# Side-chain preferences of a minibinder against an Alistipes DUF5689 protein

The target is a DUF5689 domain-containing protein from Alistipes: MKPTVLLFVSLLWAGSCDKADEPGYMPGPDAVFMSIAHLKSLCTKASVTLTRDIRLRCVVTANDHYGEFDRTLVVADASGGIEVAVDAADLYRDYPLGANLTLYCNGLALGDYGGKIQLGAPPRGDYAVDRIPARELSHYLRCNDGGTLQRDFVRRSISEISLRDVDTYVRFDQVRFTTQGTWCDIDPLSGKRLTTERTIVDSTGATFRVRTLGSAQYAGEPLPKGKGSLCGIVDYFNGEFALRVTNYEFFGFTP

The starting design is a 65-residue minibinder: MNLTEEQKKEVIFELFNLMDEVYLAYEETQELVFELGGSEEDWEEIAEEFEKIIDSIFDMIDLVK

A model of the two together, with the target as the first chain:
């Protein structure tokens, strides 16, 4: 039985994104649309500044709405996903989940941090990229005319996850958490929520880590009980994968 | 593979160009299906086949490396 890819498309304009006819970067004679997978392949060293009129057509799959993705957007197309480092808050207002964007990459940089390729501003110091300044964001990230698309997930089994899945929005079916409690541990003395990893397991016995920042709005909420489906962004650092849930979405968990 | 490292880069470059063309076709086909009144289910069947093509291109890139 083949896995089914569930793609949800909304053609209705519902977000706060403006039409791409605003003043900004003009296409040159050498403008090229690239897939995200192709763009990421250009990062052949720790940091690579982009100087071509490269454009991406993509959909927002994660933003800062629930506190997991601080000053960060994640965008995807059919080939993959990429994290975008931004020096602004409340990104969810202008870049809601499902927003359809054209990303203008000329003048941005790719950075390799722990094996995850990020898009940001050219670096100033020890980081692989800097954050795109808030004032410049509308030059690079432009909402397309034609509405907000539904946030698409890719159905995966835990054992299928590879580097190609980094920064993609995936769904795992028939998983359960191996522990009970809350998304994050809480320091009983200070009351601070701690960045915490939990383990899920699927019907084959394969396991995956789920990482939740202590700052996430749902950090103190109970974990779902039983089995169900879990969606999130595949994260990666130095040989280790984790799933990052954007708003603790889960489907059909039953004891 | 009996290619030099520079020749491998040339082949991989062309496979990424193919990826870009498949992605463009994906978007154009999606827009057309919905403009002609197709359902989300109609599109999902086509999208599944595009996903297989994309996976195959990644597999070809891995074979060249």
């Amino acid at each position: 039985m083949k896995p089914t890819v569930l793609l949800f498309v909304s053609l209705l304009w519902a977000g706060s994104c403006d039409k791409a006819d605003e003043p900004g970067y003009m296409p040159g004679p050498d403008a090229v649309f690239m897939s995200i997978a192709h763009l990421k392949s250009l990062c052949t060293k720790a940091s690579v500044t982009l100087t071509r009129d490269i454009r991406l057509r993509c959909v927002v799959t994660a933003n800062d709405h629930y506190g997991e993705f601080d000053r960060t957007l994640v965008v995807a197309d059919a080939s993959g996903g990429i994290e975008v480092a931004v020096d602004a808050a409340d990104l969810y207002r202008d870049y809601p989940l499902g927003a359809n964007l054209t990303l203008y990459c000329n003048g941005l940089a790719l950075g390799d941090y722990g094996g995850k390729i990020q898009l940001g501003a050219p670096p100033r110091g020890d980081y692989a990229v800097d954050r795109i300044p808030a004032r410049e964001l509308s030059h690079y990230l432009r909402c397309n005319d034609g509405g907000t698309l539904q946030r698409d997930f890719v159905r995966r089994s835990i054992s299928e996850i590879s580097l190609r899945d980094v920064d993609t929005y995936v769904r795992f079916d028939q998983v359960r958490f191996t522990t009970q409690g809350t998304w994050c541990d809480i320091d009983p003395l200070s009351g601070k929520r701690l960045t915490t990893e939990r383990t899920i397991v699927d019907s084959t016995g394969a396991t995956f880590r789920v990482r939740t920042l202590g700052s996430a709005q749902y950090a103190g909420e109970p974990l779902p009980k039983g089995k169900g489906s879990l969606c999130g962004i595949v994260d990666y650092f130095n040989g280790e994968f984790a799933l990052r849930v954007t708003n603790y979405e889960f489907f059909g968990f039953t004891p | 593979m009996n290619l030099t490292e520079e020749q491998k880069k040339e082949v991989i470059f062309e496979l990424f160009n193919l990826m870009d063309e498949v992605y463009l076709a994906y978007e154009e086909t999606q827009e057309l299906v919905f403009e002609l009144g197709g359902s989300e289910e109609d599109w999902e069947e086509i999208a599944e086949e595009f996903e297989k093509i994309i996976d195959s291109i990644f597999d070809m890139i891995d074979l060249v490396k």

The target site combines helical residues (A37, H38, S41, R164), strand residues (R57, D77) and loops, including F33 to S35 and A78 to S79. The binder meets it with helices 1 and 2. All structures and binding effects described here are computed rather than measured. Each trial alters the running best, and its changes are carried forward only where stated.

## The helical face over target S35, H38 and A78

Trial 1 combines D20L and W43L. Binder D20, on helix 1, lies against target M34 and hydrogen-bonds to S35 and H38, while W43, on helix 2, has no consistent contact. For this variant, predicted binding strength shrinks sharply. No reliable pose emerges. Leucine's inability to form those hydrogen bonds is a plausible cause, although the two changes are not separated.

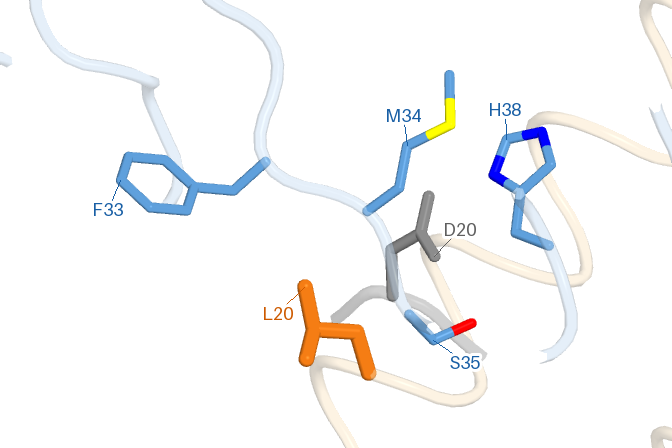
D20L beside target F33, M34, S35 and H38, with the old side chain gray, the new one orange and target residues blue. Here and below, any dashes link polar atoms that lie close in one sampled model; the discussion ignores those that don't recur across predictions.

Trial 2 makes M19N on helix 1, where methionine rests against target S79. The variant is predicted to bind worse. Asparagine finds no lasting partner and the binder sits differently, suggesting that a long nonpolar side chain helps seat it.

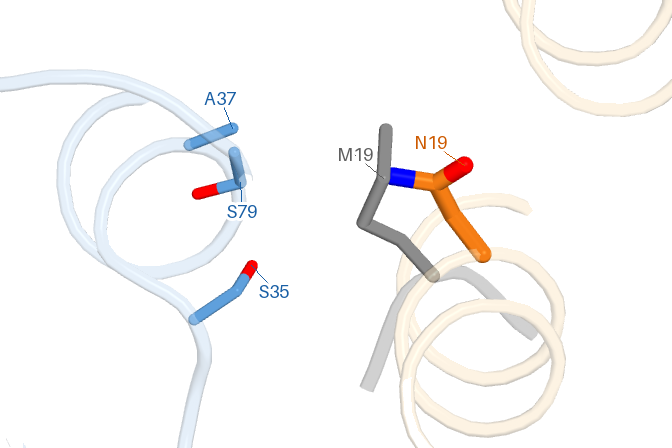
M19N with target S35, A37 and S79.

Trial 3 pairs Y26K on helix 1 with S56E on helix 2. The tyrosine touches target A78, and the serine has no regular partner. Together the changes reduce modelled binding. Lysine only grazes A78, glutamate stays unengaged, and a shifted pose moves binder Y23's packing from target R57 to F33. Either change could be responsible.

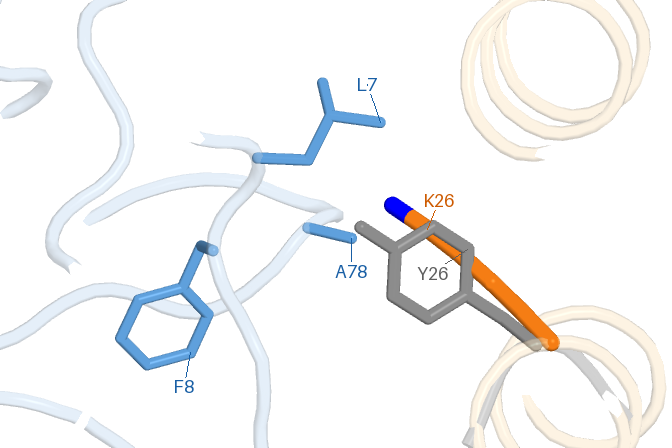
Y26K with target L7, F8 and A78, the old binder laid onto the new pose.

Trial 4 makes F16T on helix 1, replacing a ring that lies across target A37, H38 and S41. Predicted binding strength falls steeply. The binder cannot be placed with confidence, probably because threonine is too small to cover this helical patch.

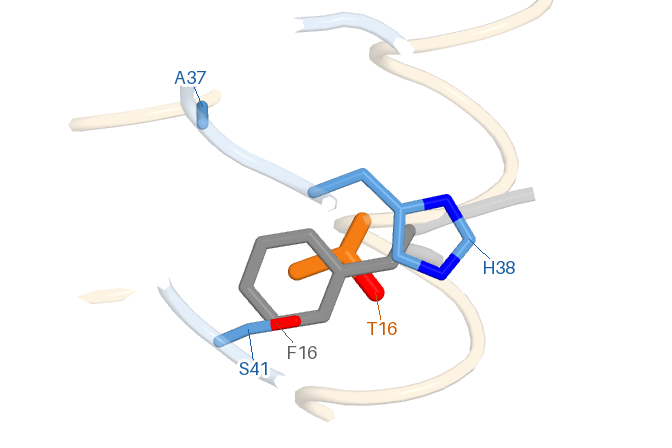
F16T with target A37, H38 and S41.

Trial 5 combines Y23H and I54H. Binder Y23, on helix 1, contacts target R57 and D77 and hydrogen-bonds to the R57 backbone; I54, on helix 2, touches target A78. The variant is expected to bind less well. In a shifted pose, H23 keeps the hydrogen bond but stops packing against R57, while H54 meets target A78 and S79. Lost packing or added polarity may be the cost, but neither change is isolated.

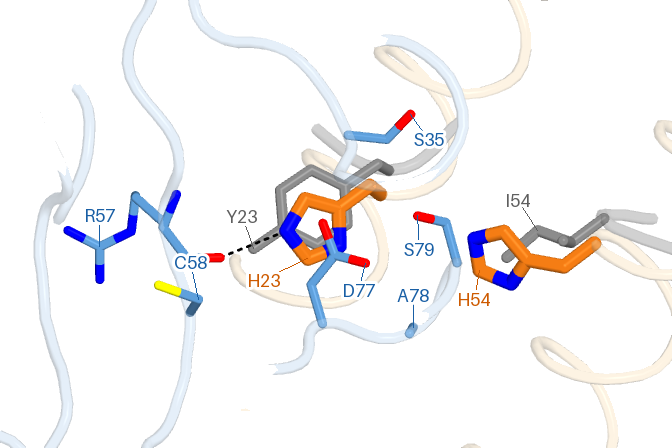
Y23H and I54H with target S35, R57, C58, D77, A78 and S79.

Trial 6 makes F13E on helix 1, where phenylalanine has no stable target contact. The change greatly improves predicted binding and is carried forward. Glutamate hydrogen-bonds to target H38, and binder D62 gains a salt bridge to target R164. The benefit likely comes from exchanging an idle hydrophobic ring for an acceptor suited to histidine.

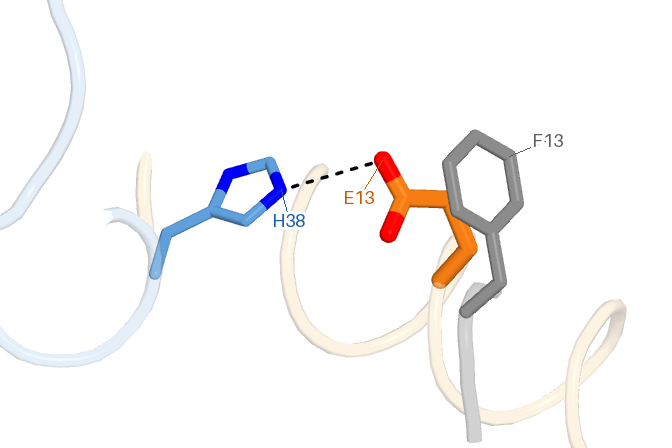
F13E with target H38.

## Around target A78 and R164, and the periphery

Trial 7 makes Y26M, replacing the tyrosine against target A78. Predicted binding strength persists. Methionine scarcely reaches A78, the pose shifts, and binder D55 replaces D59 and D62 at target R164. The aromatic ring therefore seems dispensable.

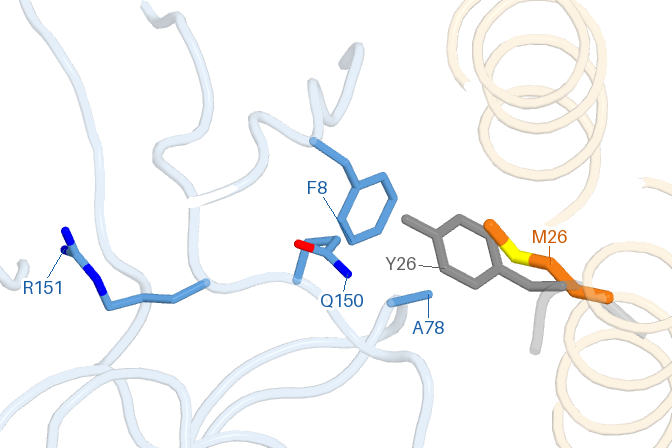
Y26M with target F8, A78, Q150 and R151.

Trial 8 makes F58E on helix 2, where the ring touches target A37 and R164. The variant is modelled as a weaker binder. Glutamate forms a salt bridge with R164 but leaves A37, suggesting that another charge pair cannot repay the lost nonpolar packing.

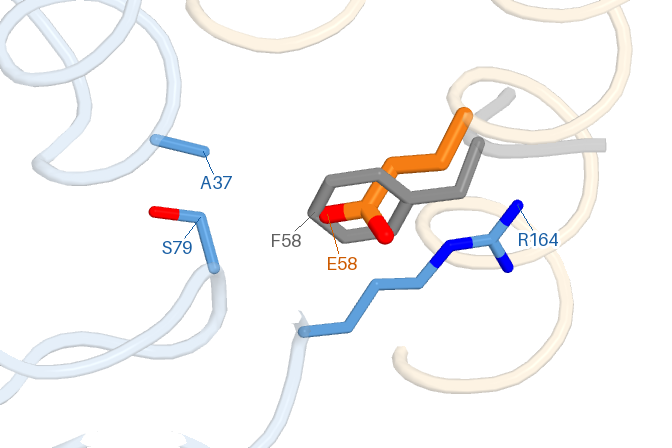
F58E with target A37, S79 and R164.

Trial 9 makes E35S at a helix 1 position with no persistent target contact. The change does essentially nothing to predicted binding. Serine is equally unengaged, as expected outside the interface.

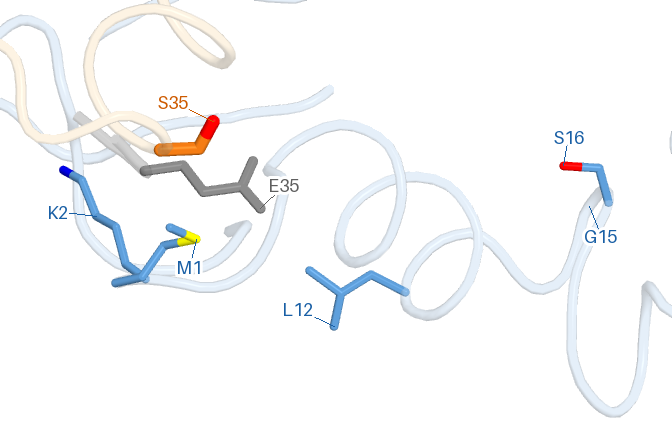
E35S with target M1, K2, L12, G15 and S16.

Trial 10 makes D59S on helix 2, where aspartate forms a salt bridge with target R164. Computed binding strength holds. Serine has no steady partner and binder D62 also releases R164, but D55 takes it up. Neighbouring acids apparently stand in for one another.

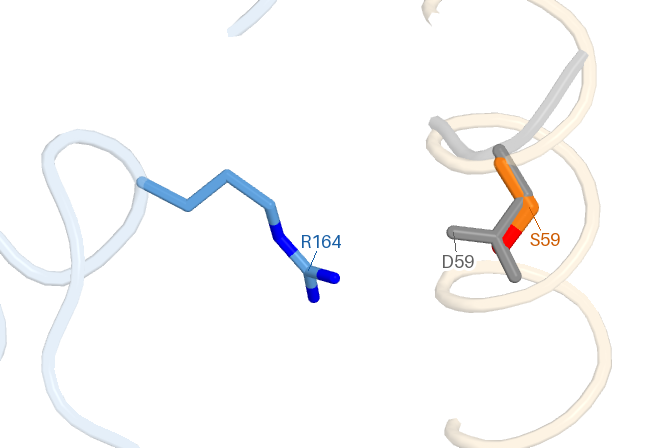
D59S with target R164.

Trial 11 makes I54Q, replacing the isoleucine against target A78. The variant is predicted to bind far worse. Glutamine still touches A78, so the contacts do not explain the loss. Burying an amide against alanine may be costly, which would also fit the earlier variant containing I54H.

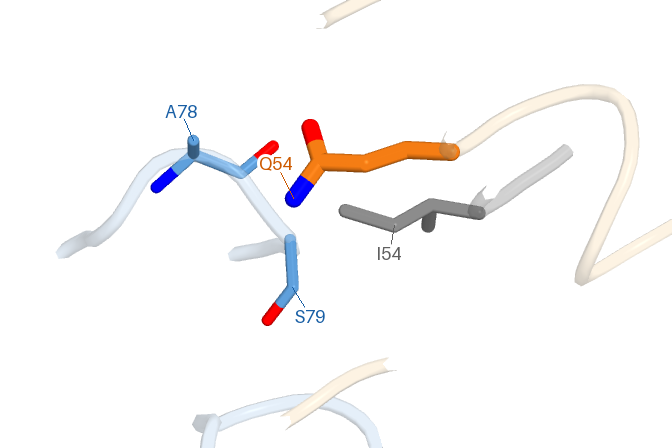
I54Q with target A78 and S79.

Trial 12 combines E40L and D62E on helix 2. Binder E40 brushes target R151, and D62 pairs with target R164. Relative to the running best, the changes leave predicted binding much as it was. Neither new residue holds a contact, and as the pose shifts, binder D55 takes over from D59 at R164, perhaps compensating again.

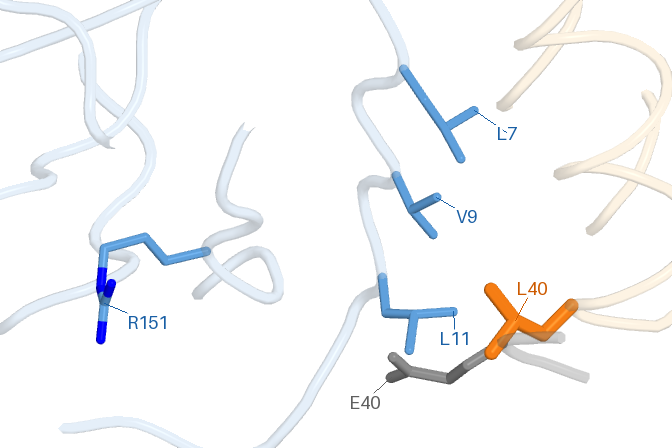
E40L with target L7, V9, L11 and R151.

## The target's R57 strand and nearby loops

Trial 13 makes E27R on helix 1, where glutamate lies against target R57 in a salt bridge. Predicted binding strength grows, and the change is carried forward. Arginine still contacts R57, despite their like charges, and hydrogen-bonds to target N100. In the shifted pose, binder F58 reaches target S79, and D55 replaces D59 and D62 at target R164. The new contacts may outweigh the repulsion.

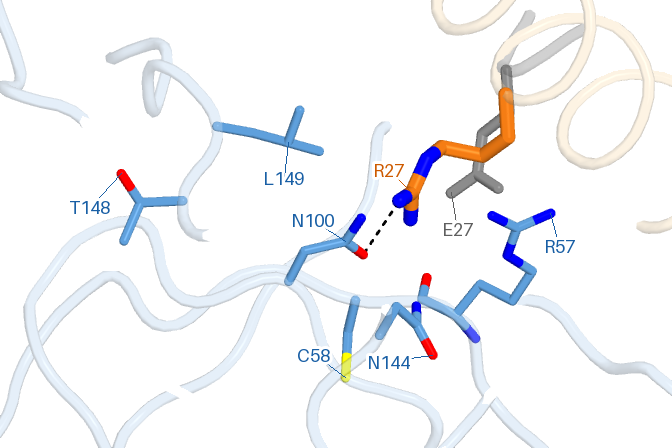
E27R with target R57, C58, N100, N144, T148 and L149.

Trial 14 makes Y23D. The tyrosine now touches target F33, R57, D77 and A78 and hydrogen-bonds to the R57 backbone. The variant is expected to bind about as well as the running best. Aspartate contacts target S35 and the like-charged D77 and hydrogen-bonds to the A78 backbone. The binder shifts, losing its bond to target N100 but engaging Q150 and R155, so gains and losses may cancel.

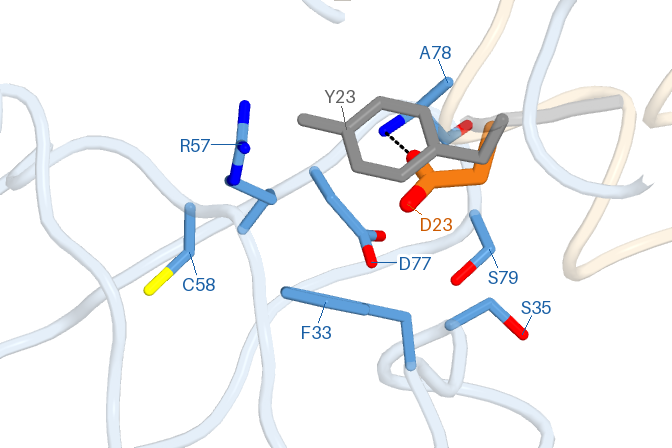
Y23D with target F33, S35, R57, C58, D77, A78 and S79.

Trial 15 makes E40F, where glutamate now rests against target Q150. The change has almost no effect on modelled binding. Phenylalanine keeps the same contact, suggesting that this peripheral position tolerates varied chemistry.

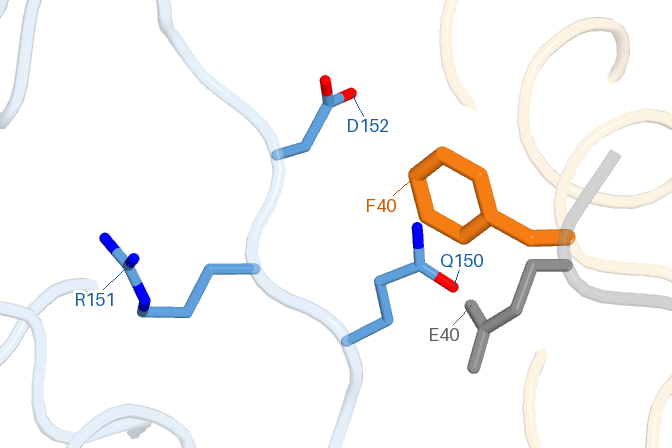
E40F with target Q150, R151 and D152.

Trial 16 makes M19H, replacing the methionine against target S79. Predicted binding strength drops severely. No dependable pose is obtained, but together with M19N the result suggests that polar side chains substitute poorly for flexible, nonpolar methionine.

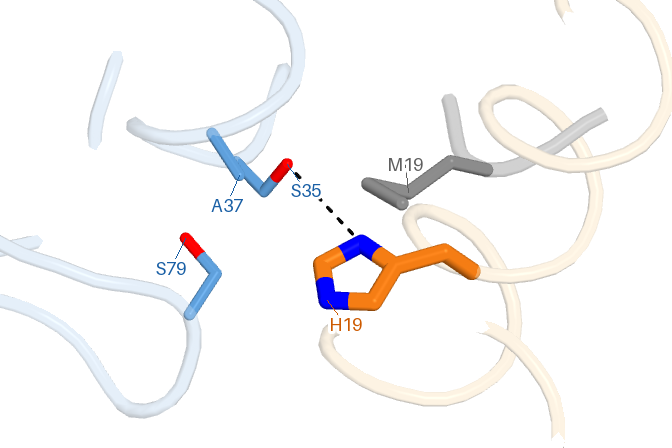
M19H with target S35, A37 and S79.

Trial 17 combines Y23D and E51H. Binder Y23 contacts target F33, R57, D77 and A78, while E51, on helix 2, sits near the like-charged target D152. The variant is predicted to bind better, and both changes are kept. In a shifted pose, D23 repeats its earlier contacts, H51 packs against target A78 and V154, and binder W43 hydrogen-bonds to target D152. Because Y23D alone is neutral, the gain appears to need E51H, probably through relieved repulsion and new packing. Whether it also needs D23 is untested.

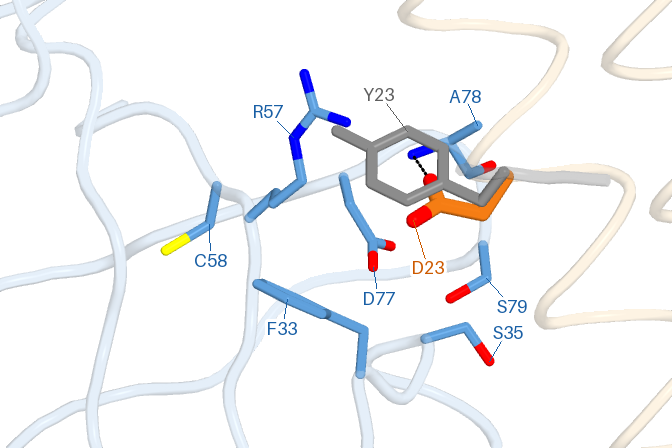
Y23D with target F33, S35, R57, C58, D77, A78 and S79.

## The interface as a whole

The overall best design carries F13E, Y23D, E27R and E51H and is predicted, with a confidently modelled interface, to bind far better than the start: MNLTEEQKKEVIEELFNLMDEVDLAYRETQELVFELGGSEEDWEEIAEEFHKIIDSIFDMIDLVK

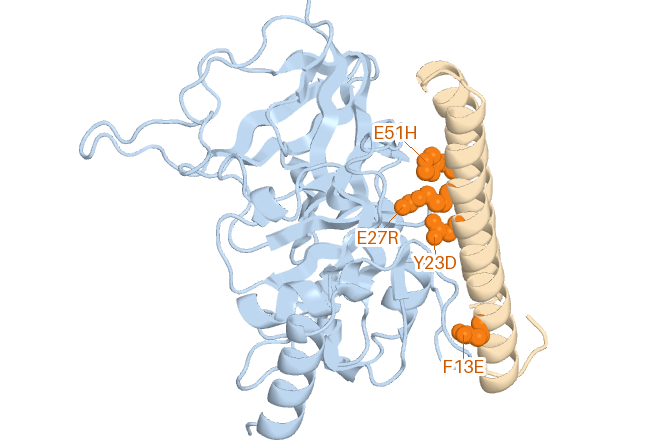
The final complex, with the target pale blue, the binder pale orange and side chains that differ from the start as orange spheres.

The predictions favor a nonpolar centre on the binder: aromatic F16 over target A37, H38 and S41, flexible M19 against A37 and S79, aliphatic I54 against A78 and S79, and aromatic F58 against A37 and R164. Polar replacements are best avoided at these positions, since every variant carrying one is predicted to bind worse.

Around this centre, the predictions favor hydrogen bonding: acidic binder E13 and probably D20 for target H38, with D20 also holding target S35, and a long donor, binder R27, for target N100. Near target D152 and V154 they prefer histidine to glutamate at binder position 51, at least alongside D23. Target R164 appears well served by a nearby acid, whether binder D55, D59 or D62, while binder positions 35 and 40 show little preference among the side chains tried.